# Mutating a minibinder against a Suppressor of fused-like protein

The target was a bacterial Suppressor of fused-like domain-containing protein.

Target sequence: MPSPDYAALDTELRSLLGLQTAPIAITFSDQAPPDTAPYDAPMPSPTPDGRTGRVPAGCVFWTHATERTFITVAADHGNCSVGSVTHGFKTLEDVGGNADVAALLESGWVTMDIMPTLPMVQQRPNFITYGPLPETPSDPDVILLRLNARQAMVLSDALPELRFEGKPQCHIIPMAKEGQEVAVSVGCMLSRVRTGMSNNEMTGAIPGPRLAEVIDKLKTASAADNLVAAYASEDKQRFDV

Starting binder: GITAEEALRLIDHAARFAEEQGDGETAADLRRHARLAREALAKGTDPEIVLRFALSVLKHYMDQNPDLRREVERAA

Backbone model:
Amino acid sequence: MPSPDYAALDTELRSLLGLQTAPIAITFSDQAPPDTAPYDAPMPSPTPDGRTGRVPAGCVFWTHATERTFITVAADHGNCSVGSVTHGFKTLEDVGGNADVAALLESGWVTMDIMPTLPMVQQRPNFITYGPLPETPSDPDVILLRLNARQAMVLSDALPELRFEGKPQCHIIPMAKEGQEVAVSVGCMLSRVRTGMSNNEMTGAIPGPRLAEVIDKLKTASAADNLVAAYASEDKQRFDV
Amino acid sequence: GITAEEALRLIDHAARFAEEQGDGETAADLRRHARLAREALAKGTDPEIVLRFALSVLKHYMDQNPDLRREVERAA
């Protein structure tokens, strides 16, 4: 079977949702994709618990992936215990003594009883590759979207089974990859601070194998939404001068 | 295996040992984590989840400090 035309799918997806930020492709792999540069940024000195990385958290890679394709390894993600666990680089047992986990528990932002329910990538990857969807070096595991409320509404109209998730925002990636679920996180404060994500934005994840199916459903839902918008626009003119 | 309460007593012991060895920061961190675990038990968190957390904490510090590892293993 030929690979999908990801440039065409990117164009359709952006049009149907009215996206203002380019979708990104995320690939988990044992082998580095050829001709793809690693993410290159300084690593600060580790904290006393040994945490460091090339970004404060893996969600920061999403902001760079709209512009270019790059490879990451476990060490690049190591500053965020939460992201390291959701992406399969570490287990919950590896991170329990880490100061960031303690800080989150002390704040009351999370409770200990929800930690084992956290979606996680099941097989530790050697590499995670991020980049714009048209540039994907292989069939992606996940397509990640930056959404506003209107765009999330259209996605929800297309997928009646869609549920909105909360924190941690990054867990929608293993939901898509392992569970084959289309998921939207309304966001989390940790990710918002680290990425600079605006107050009206949230993140969606589409399993790569389901991208064409989701686009087909978006066509039907978008057409229905357009008819409702046309009706409402015409009807409300009765209230104009 | 051991219970969550037994694991927490081992963390308390490890904290006392670290303090006796002059490592006040490790002792404080161990006590911080023990407090969080006990608070979780008090709020009704499944003791098996608390046990896994407590064992993760012990492993973290034992992996970094061979004297602490020997002392915790002796006391276990």
């Amino acid at each position: 079977m030929p690979s999908p035309d990801y440039a065409a799918l990117d164009t359709e997806l952006r049009s149907l949702l009215g996206l203002q930020t380019a979708p990104i492709a995320i690939t988990f792999s044992d082998q580095a994709p050829p001709d793809t540069a690693p993410y290159d940024a300084p690593m600060p000195s580790p904290t006393p618990d040994g945490r460091t990385g090339r970004v404060p958290a893996g969600c920061v890679f999403w902001t760079h992936a709209t512009e270019r394709t790059f490879i990451t390894v476990a060490a690049d993600h190591g500053n965020c215990s939460v992201g390291s666990v959701t992406h399969g680089f570490k287990t919950l047992e590896d991170v329990g003594g880490n100061a960031d986990v303690a800080a989150l528990l002390e704040s009351g932002w999370v409770t200990m009883d929800i930690m084992p329910t956290l979606p996680m990538v099941q097989q530790r990857p050697n590499f995670i590759t991020y980049g714009p969807l048209p540039e994907t070096p292989s069939d992606p595991d996940v397509i990640l979207l930056r959404l506003n409320a209107r765009q999330a509404m259209v996605l929800s109209d297309a997928l009646p089974e869609l549920r909105f998730e909360g924190k941690p925002q990054c867990h929608i990636i293993p939901m898509a990859k392992e569970g084959q679920e289309v998921a939207v996180s309304v966001g989390c404060m940790l990710s918002r601070v680290r990425t600079g994500m605006s107050n009206n934005e949230m993140t969606g994840a589409i399993p790569g194998p389901r991208l064409a199916e989701v686009i087909d459903k978006l066509k039907t839902a978008s057409a229905a939404d357009n008819l409702v918008a046309a009706y409402a626009s015409e009807d409300k003119q009765r209230f104009d001068v | 295996g051991i219970t969550a309460e037994e694991a927490l007593r081992l963390i308390d012991h490890a904290a006392r040992f670290a303090e006796e060895q002059g490592d006040g920061e490790t002792a404080a961190d161990l006590r911080r984590h023990a407090r969080l675990a006990r608070e979780a038990l008090a709020k009704g968190t499944d003791p098996e989840i608390v046990l896994r957390f407590a064992l993760s904490v012990l492993k973290h510090y034992m992996d970094q400090n061979p004297d602490l590892r020997r002392e915790v293993e002796r006391a276990a």

All structures and binding effects described here came from computation, not from measurement.

## 1. p.Ala40Glu

Ala40, in the binder's second helix, rested against the target's Met112. The predicted effect of glutamate was strongly negative, and the starting design remained the baseline. No reliable binding mode emerged, possibly because a larger, charged side chain suited this nonpolar contact poorly.

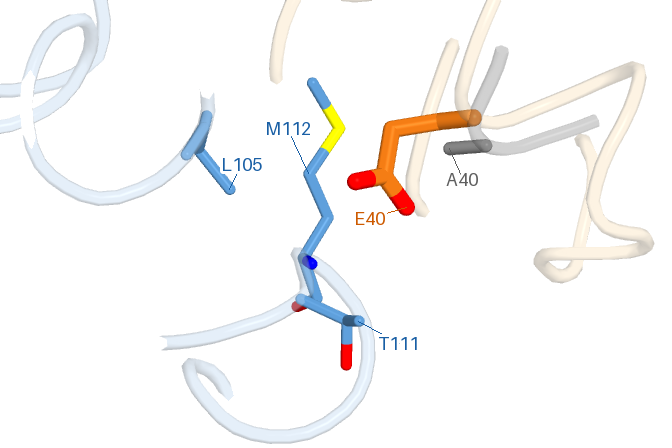
p.Ala40Glu near target Leu105, Thr111 and Met112, with the old side chain gray, the new one orange and target residues blue. These views use one predicted model apiece and draw its polar contacts as dashes; a bond that most other predictions lack is treated as absent in the text.

## 2. p.Leu36Ile + p.His60Lys

Leu36 in binder helix 2 touched target Ala102, Leu105 and Glu106, while His60 in binder helix 3 met the target's loop residues Asp49 and Gly97. The pair was predicted to stabilize the complex and became the baseline.

Both new residues kept those partners, and Lys60 added hydrogen bonds to target Asn98 and the Gly97 backbone. Binder Ser56 lost its bonds to the backbone of target Glu93 and Gly96. Lysine's reach may have helped, but neither mutation was tested alone.

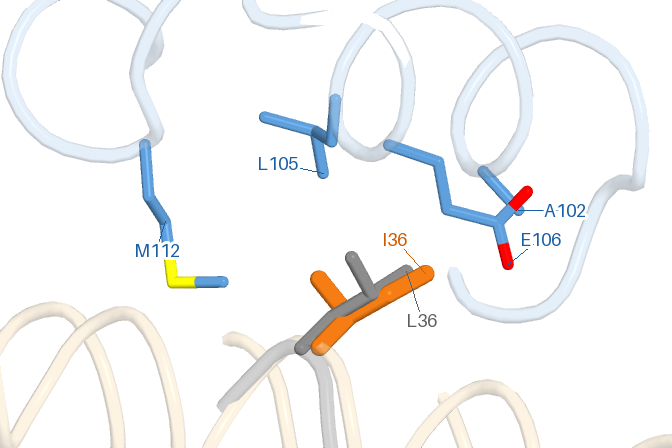
p.Leu36Ile beside target Ala102, Leu105, Glu106 and Met112.

## 3. p.Phe53Pro

Phe53, in binder helix 3, lay against target Leu105 and Met112. Proline was predicted to be severely damaging and was discarded. The variant could not be placed with confidence, probably because proline both removed a large hydrophobic surface and disturbed the helix.

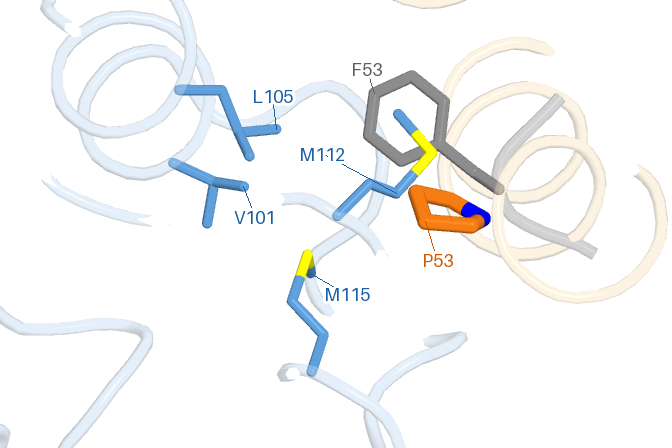
p.Phe53Pro laid onto the earlier design's pose, with target Val101, Leu105, Met112 and Met115.

## 4. p.Ala37Val

Ala37, in binder helix 2, only grazed target Met112. Valine had a positive predicted effect and joined the baseline. It made no consistent target contact, so the contacts did not explain the gain.

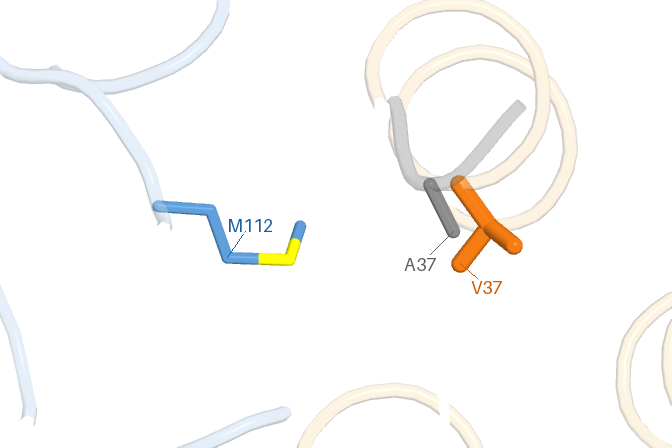
p.Ala37Val near target Met112.

## 5. p.Arg32Gln + p.Lys60Thr

Arg32, in binder helix 2, touched target Ala102 and formed a salt bridge with Glu106. Binder Lys60 contacted target Asp49, Gly97 and Asn98. Together, the mutations were predicted to destabilize the complex greatly, and the baseline stood.

Gln32 replaced the salt bridge with a hydrogen bond, and Thr60 lost the bond to target Asn98. Elsewhere, binder Ser56 regained both backbone bonds, Tyr61 reached target Asp49, and Ile49 left target Pro116. Removing two positive charges near acidic target residues may have outweighed the gains.

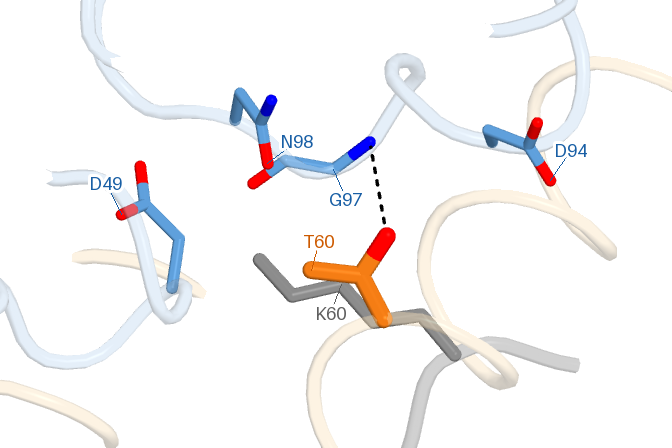
p.Lys60Thr with target Asp49, Asp94, Gly97 and Asn98.

## 6. p.Phe53Val

In the baseline, binder Phe53 nestled against target Leu105, Met112 and Met115. Valine was rejected after a strongly negative predicted effect. No dependable pose was found, which suggested that a short, branched side chain could not fill this patch despite being hydrophobic.

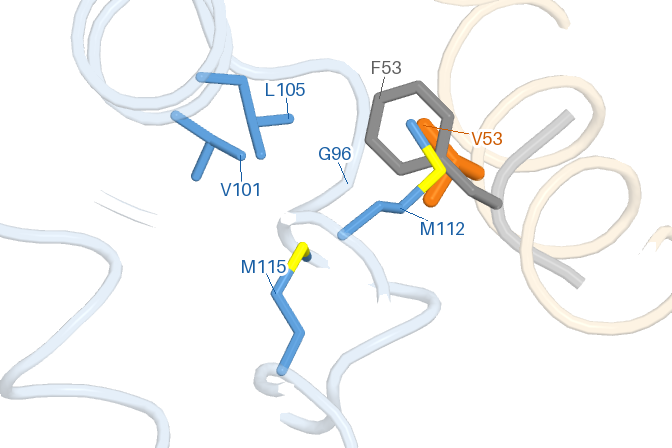
p.Phe53Val with target Gly96, Val101, Leu105, Met112 and Met115.

## 7. p.Ile36Met

Binder Ile36 sat on the target helix bearing Ala102, Leu105 and Glu106. Methionine was predicted to be highly damaging, so isoleucine stayed. All three contacts persisted, although binder His33 lost touch with target Ala102. That small change hardly explained the penalty; a longer, more flexible chain may have fitted less snugly.

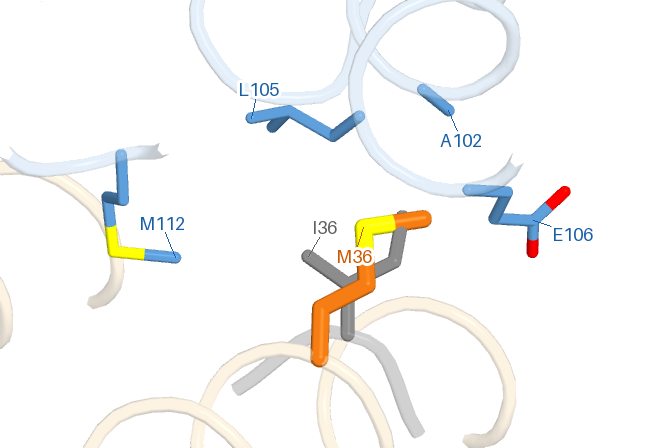
p.Ile36Met against target Ala102, Leu105, Glu106 and Met112.

## 8. p.Arg32His + p.Val57Gln

Binder Arg32 engaged target Ala102 and Glu106, whereas Val57, in binder helix 3, merely brushed target Gly96 and Gly97. A large destabilization was predicted, and neither mutation was kept. The modelled arrangement was too uncertain to assign contacts. Loss of the salt bridge was a plausible cause, but could not be separated from the effect of Gln57.

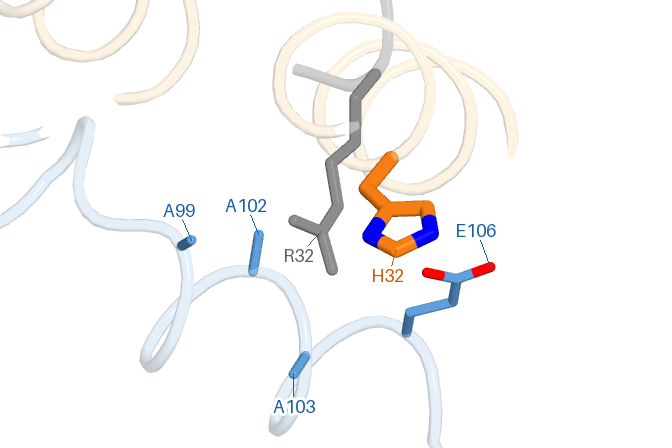
p.Arg32His with target Ala99, Ala102, Ala103 and Glu106.

## 9. p.Arg32Asn

This round changed only binder Arg32, the partner of target Ala102 and Glu106. The predicted effect was strongly negative, leaving the baseline unchanged.

Asn32 hydrogen-bonded to target Glu106 but lost the packing and the salt bridge. Binder His33 also parted from target Ala102, while binder Lys60 added packing against target Asn98. A short, neutral amide apparently could not replace arginine's reach and charge.

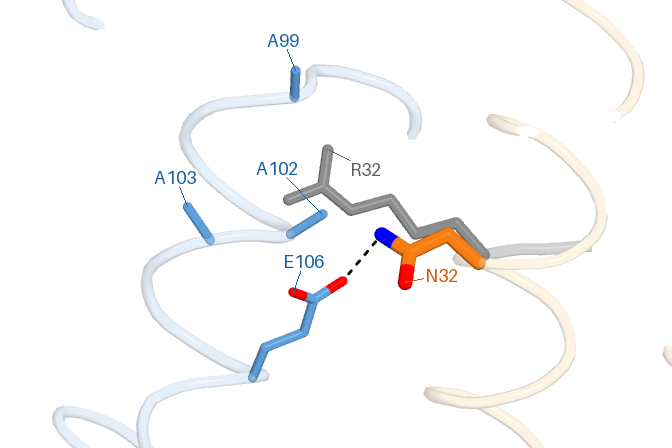
p.Arg32Asn beside target Ala99, Ala102, Ala103 and Glu106.

## 10. p.Arg52Lys + p.Phe53Tyr

In binder helix 3, Arg52 formed a salt bridge with target Glu93, and Phe53 covered target Leu105, Met112 and Met115. The pair was predicted to be tolerated, with essentially no change, and was not adopted.

Lys52 had no persistent target contact, and binder His33 lost target Ala102. Tyr53 kept the hydrophobic contacts and added packing and a backbone hydrogen bond at target Gly96. Retaining the ring probably preserved the fit, although opposing effects may have cancelled.

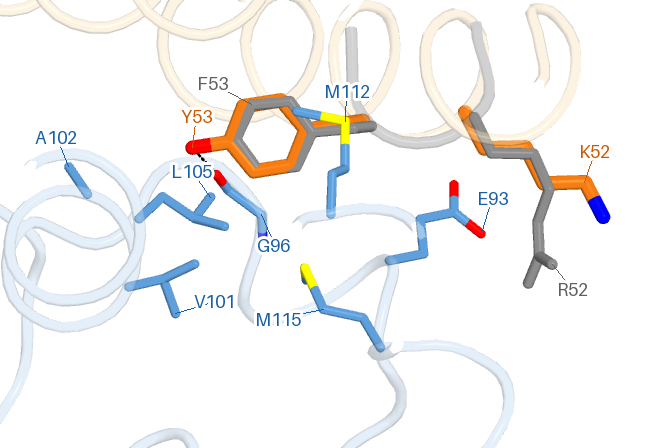
p.Arg52Lys + p.Phe53Tyr with target Glu93, Gly96, Leu105, Met112 and Met115.

## 11. p.His33Tyr + p.Lys60Gly

His33, in binder helix 2, touched target Gly97 and Ala102 and hydrogen-bonded to the Gly97 backbone. Binder Lys60 engaged target Asp49, Gly97 and Asn98. The combination was predicted to be damaging and was dropped.

Tyr33 kept histidine's contacts and added a bond to the target's Asn98 backbone, and binder Val57 settled against target Gly96. Gly60 held no lasting contact. Losing lysine's interactions, along with glycine's low helix propensity, was the likelier cause, though it was not isolated.

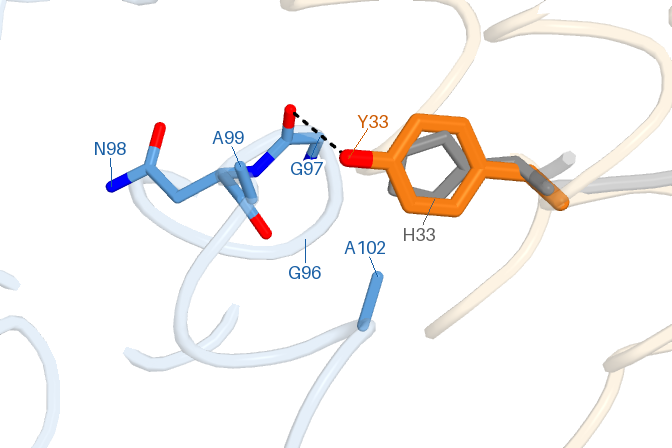
p.His33Tyr with target Gly96, Gly97, Asn98, Ala99 and Ala102.

## 12. p.His33Phe

Binder His33, which lay on target Gly97 and Ala102 and bonded to the Gly97 backbone, was next mutated alone. Phenylalanine was predicted to be advantageous and entered the baseline. It kept both packing contacts without the hydrogen bond, suggesting that a flat, nonpolar ring suited the surface left by these small target residues.

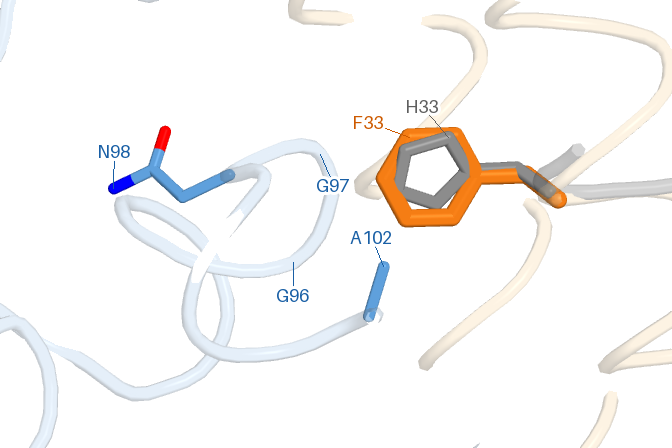
p.His33Phe beside target Gly96, Gly97, Asn98 and Ala102.

## 13. p.Arg32Met

Binder Arg32 still lay along target Ala102 and paired with Glu106. Methionine was predicted to destabilize the complex and was not retained. It touched both residues but formed no salt bridge. The penalty was milder than asparagine's on the earlier baseline, consistent with both length and charge contributing.

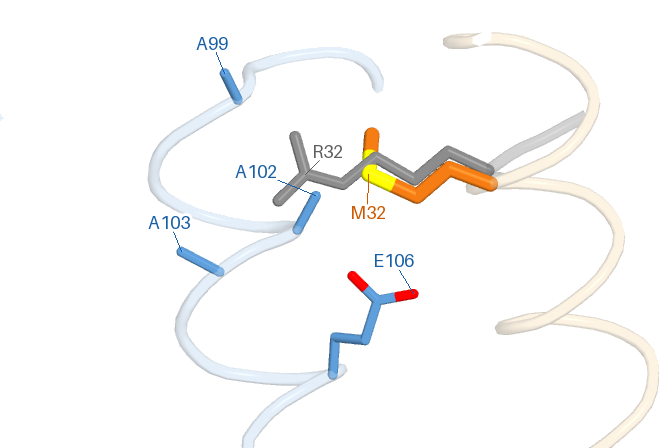
p.Arg32Met near target Ala99, Ala102, Ala103 and Glu106.

## 14. p.Phe33Leu

The ring of binder Phe33 covered target Gly97 and Ala102. With leucine the predicted effect was sharply negative, and the baseline held.

Leu33 made no stable contact, binder Arg32 abandoned target Glu106 and touched Ala99, and binder Thr45 lost target Asp113. New contacts from binder Val57 and Lys60 to target Gly96 and Asp94, respectively, did not compensate. The ring may have helped to position the neighbouring salt bridge.

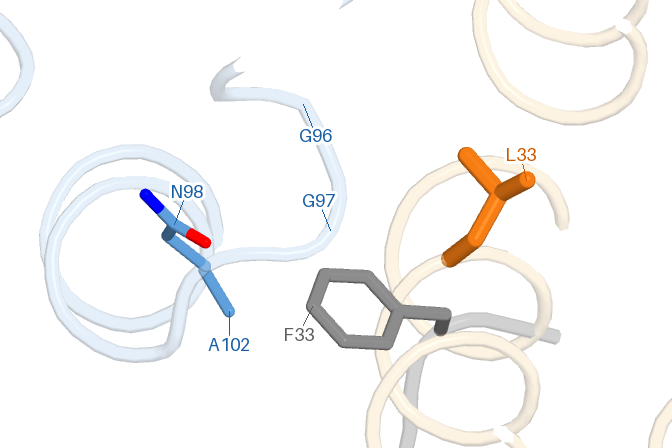
p.Phe33Leu with target Gly96, Gly97, Asn98 and Ala102.

## 15. p.Phe33Asp

Aspartate next replaced binder Phe33 opposite target Gly97 and Ala102. It was predicted to be damaging and was set aside.

Asp33 only skimmed those residues, and binder Phe53 lost a contact with target Gly96. Binder Arg32 traded its salt bridge for a bond to the target's Gly97 backbone. Removing the ring again seemed responsible, but the contacts left unclear why aspartate cost less than leucine.

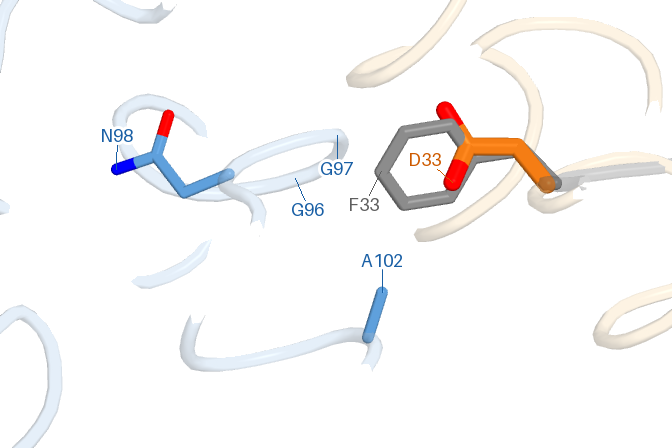
p.Phe33Asp near target Gly96, Gly97, Asn98 and Ala102.

## 16. p.Ile49Leu + p.Val50Ile

In binder helix 3, Ile49 touched target Met112, Asp113 and Pro116, and Val50 also met target Met112. The predicted effect was negative, and both original residues stayed.

Leu49 lost target Met112, and Ile50 scarcely reached it. Binder Thr45 and Phe53 lost target Asp113 and Met115, respectively. Altered branching probably loosened this hydrophobic cluster, though either mutation could have been responsible.

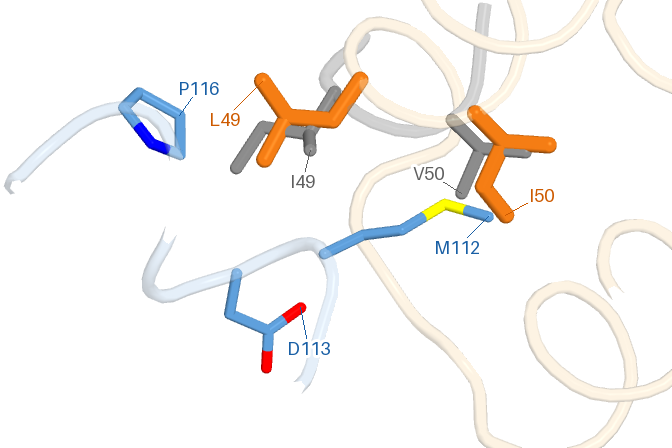
p.Ile49Leu + p.Val50Ile with target Met112, Asp113 and Pro116.

## The final design and the target's preferences

The best design carried p.His33Phe + p.Leu36Ile + p.Ala37Val + p.His60Lys, which together were predicted to stabilize the complex greatly relative to the start.

Final binder: GITAEEALRLIDHAARFAEEQGDGETAADLRRFARIVREALAKGTDPEIVLRFALSVLKKYMDQNPDLRREVERAA

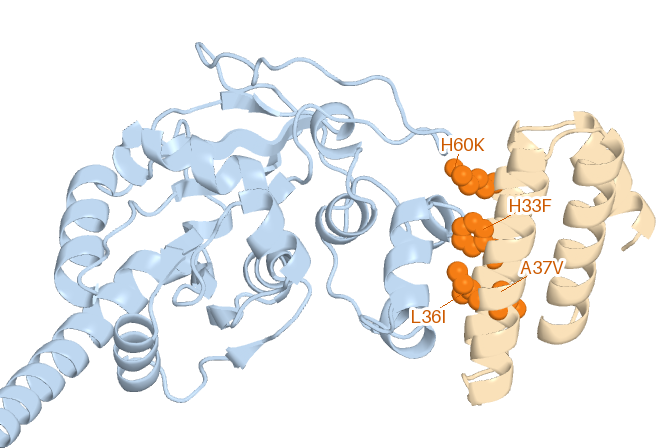
The final complex, with the target pale blue, the binder pale orange and side chains that differ from the start as orange spheres.

The predictions favored a closely fitted hydrophobic center over target Ala102, Leu105, Met112 and Met115. On the binder, this meant phenylalanine at 33, an aromatic ring at 53, isoleucine at 36, a small alanine at 40, and the Ile49 and Val50 pair. Valine at 37 helped without consistently touching the target.

Around that center, they favored long, positively charged binder residues: Arg32 paired with target Glu106 and, less certainly, Lys60 reaching target Asp49, Gly97 and Asn98. Binder Arg35 and Arg52 also formed salt bridges, with target Glu106 and Glu93, but were never tested singly.

The predictions argued against shortening or neutralizing binder Arg32, removing the rings at 33 or 53, and placing glutamate at 40 or methionine at 36. New hydrogen bonds did not appear to make up for lost packing and charge pairing.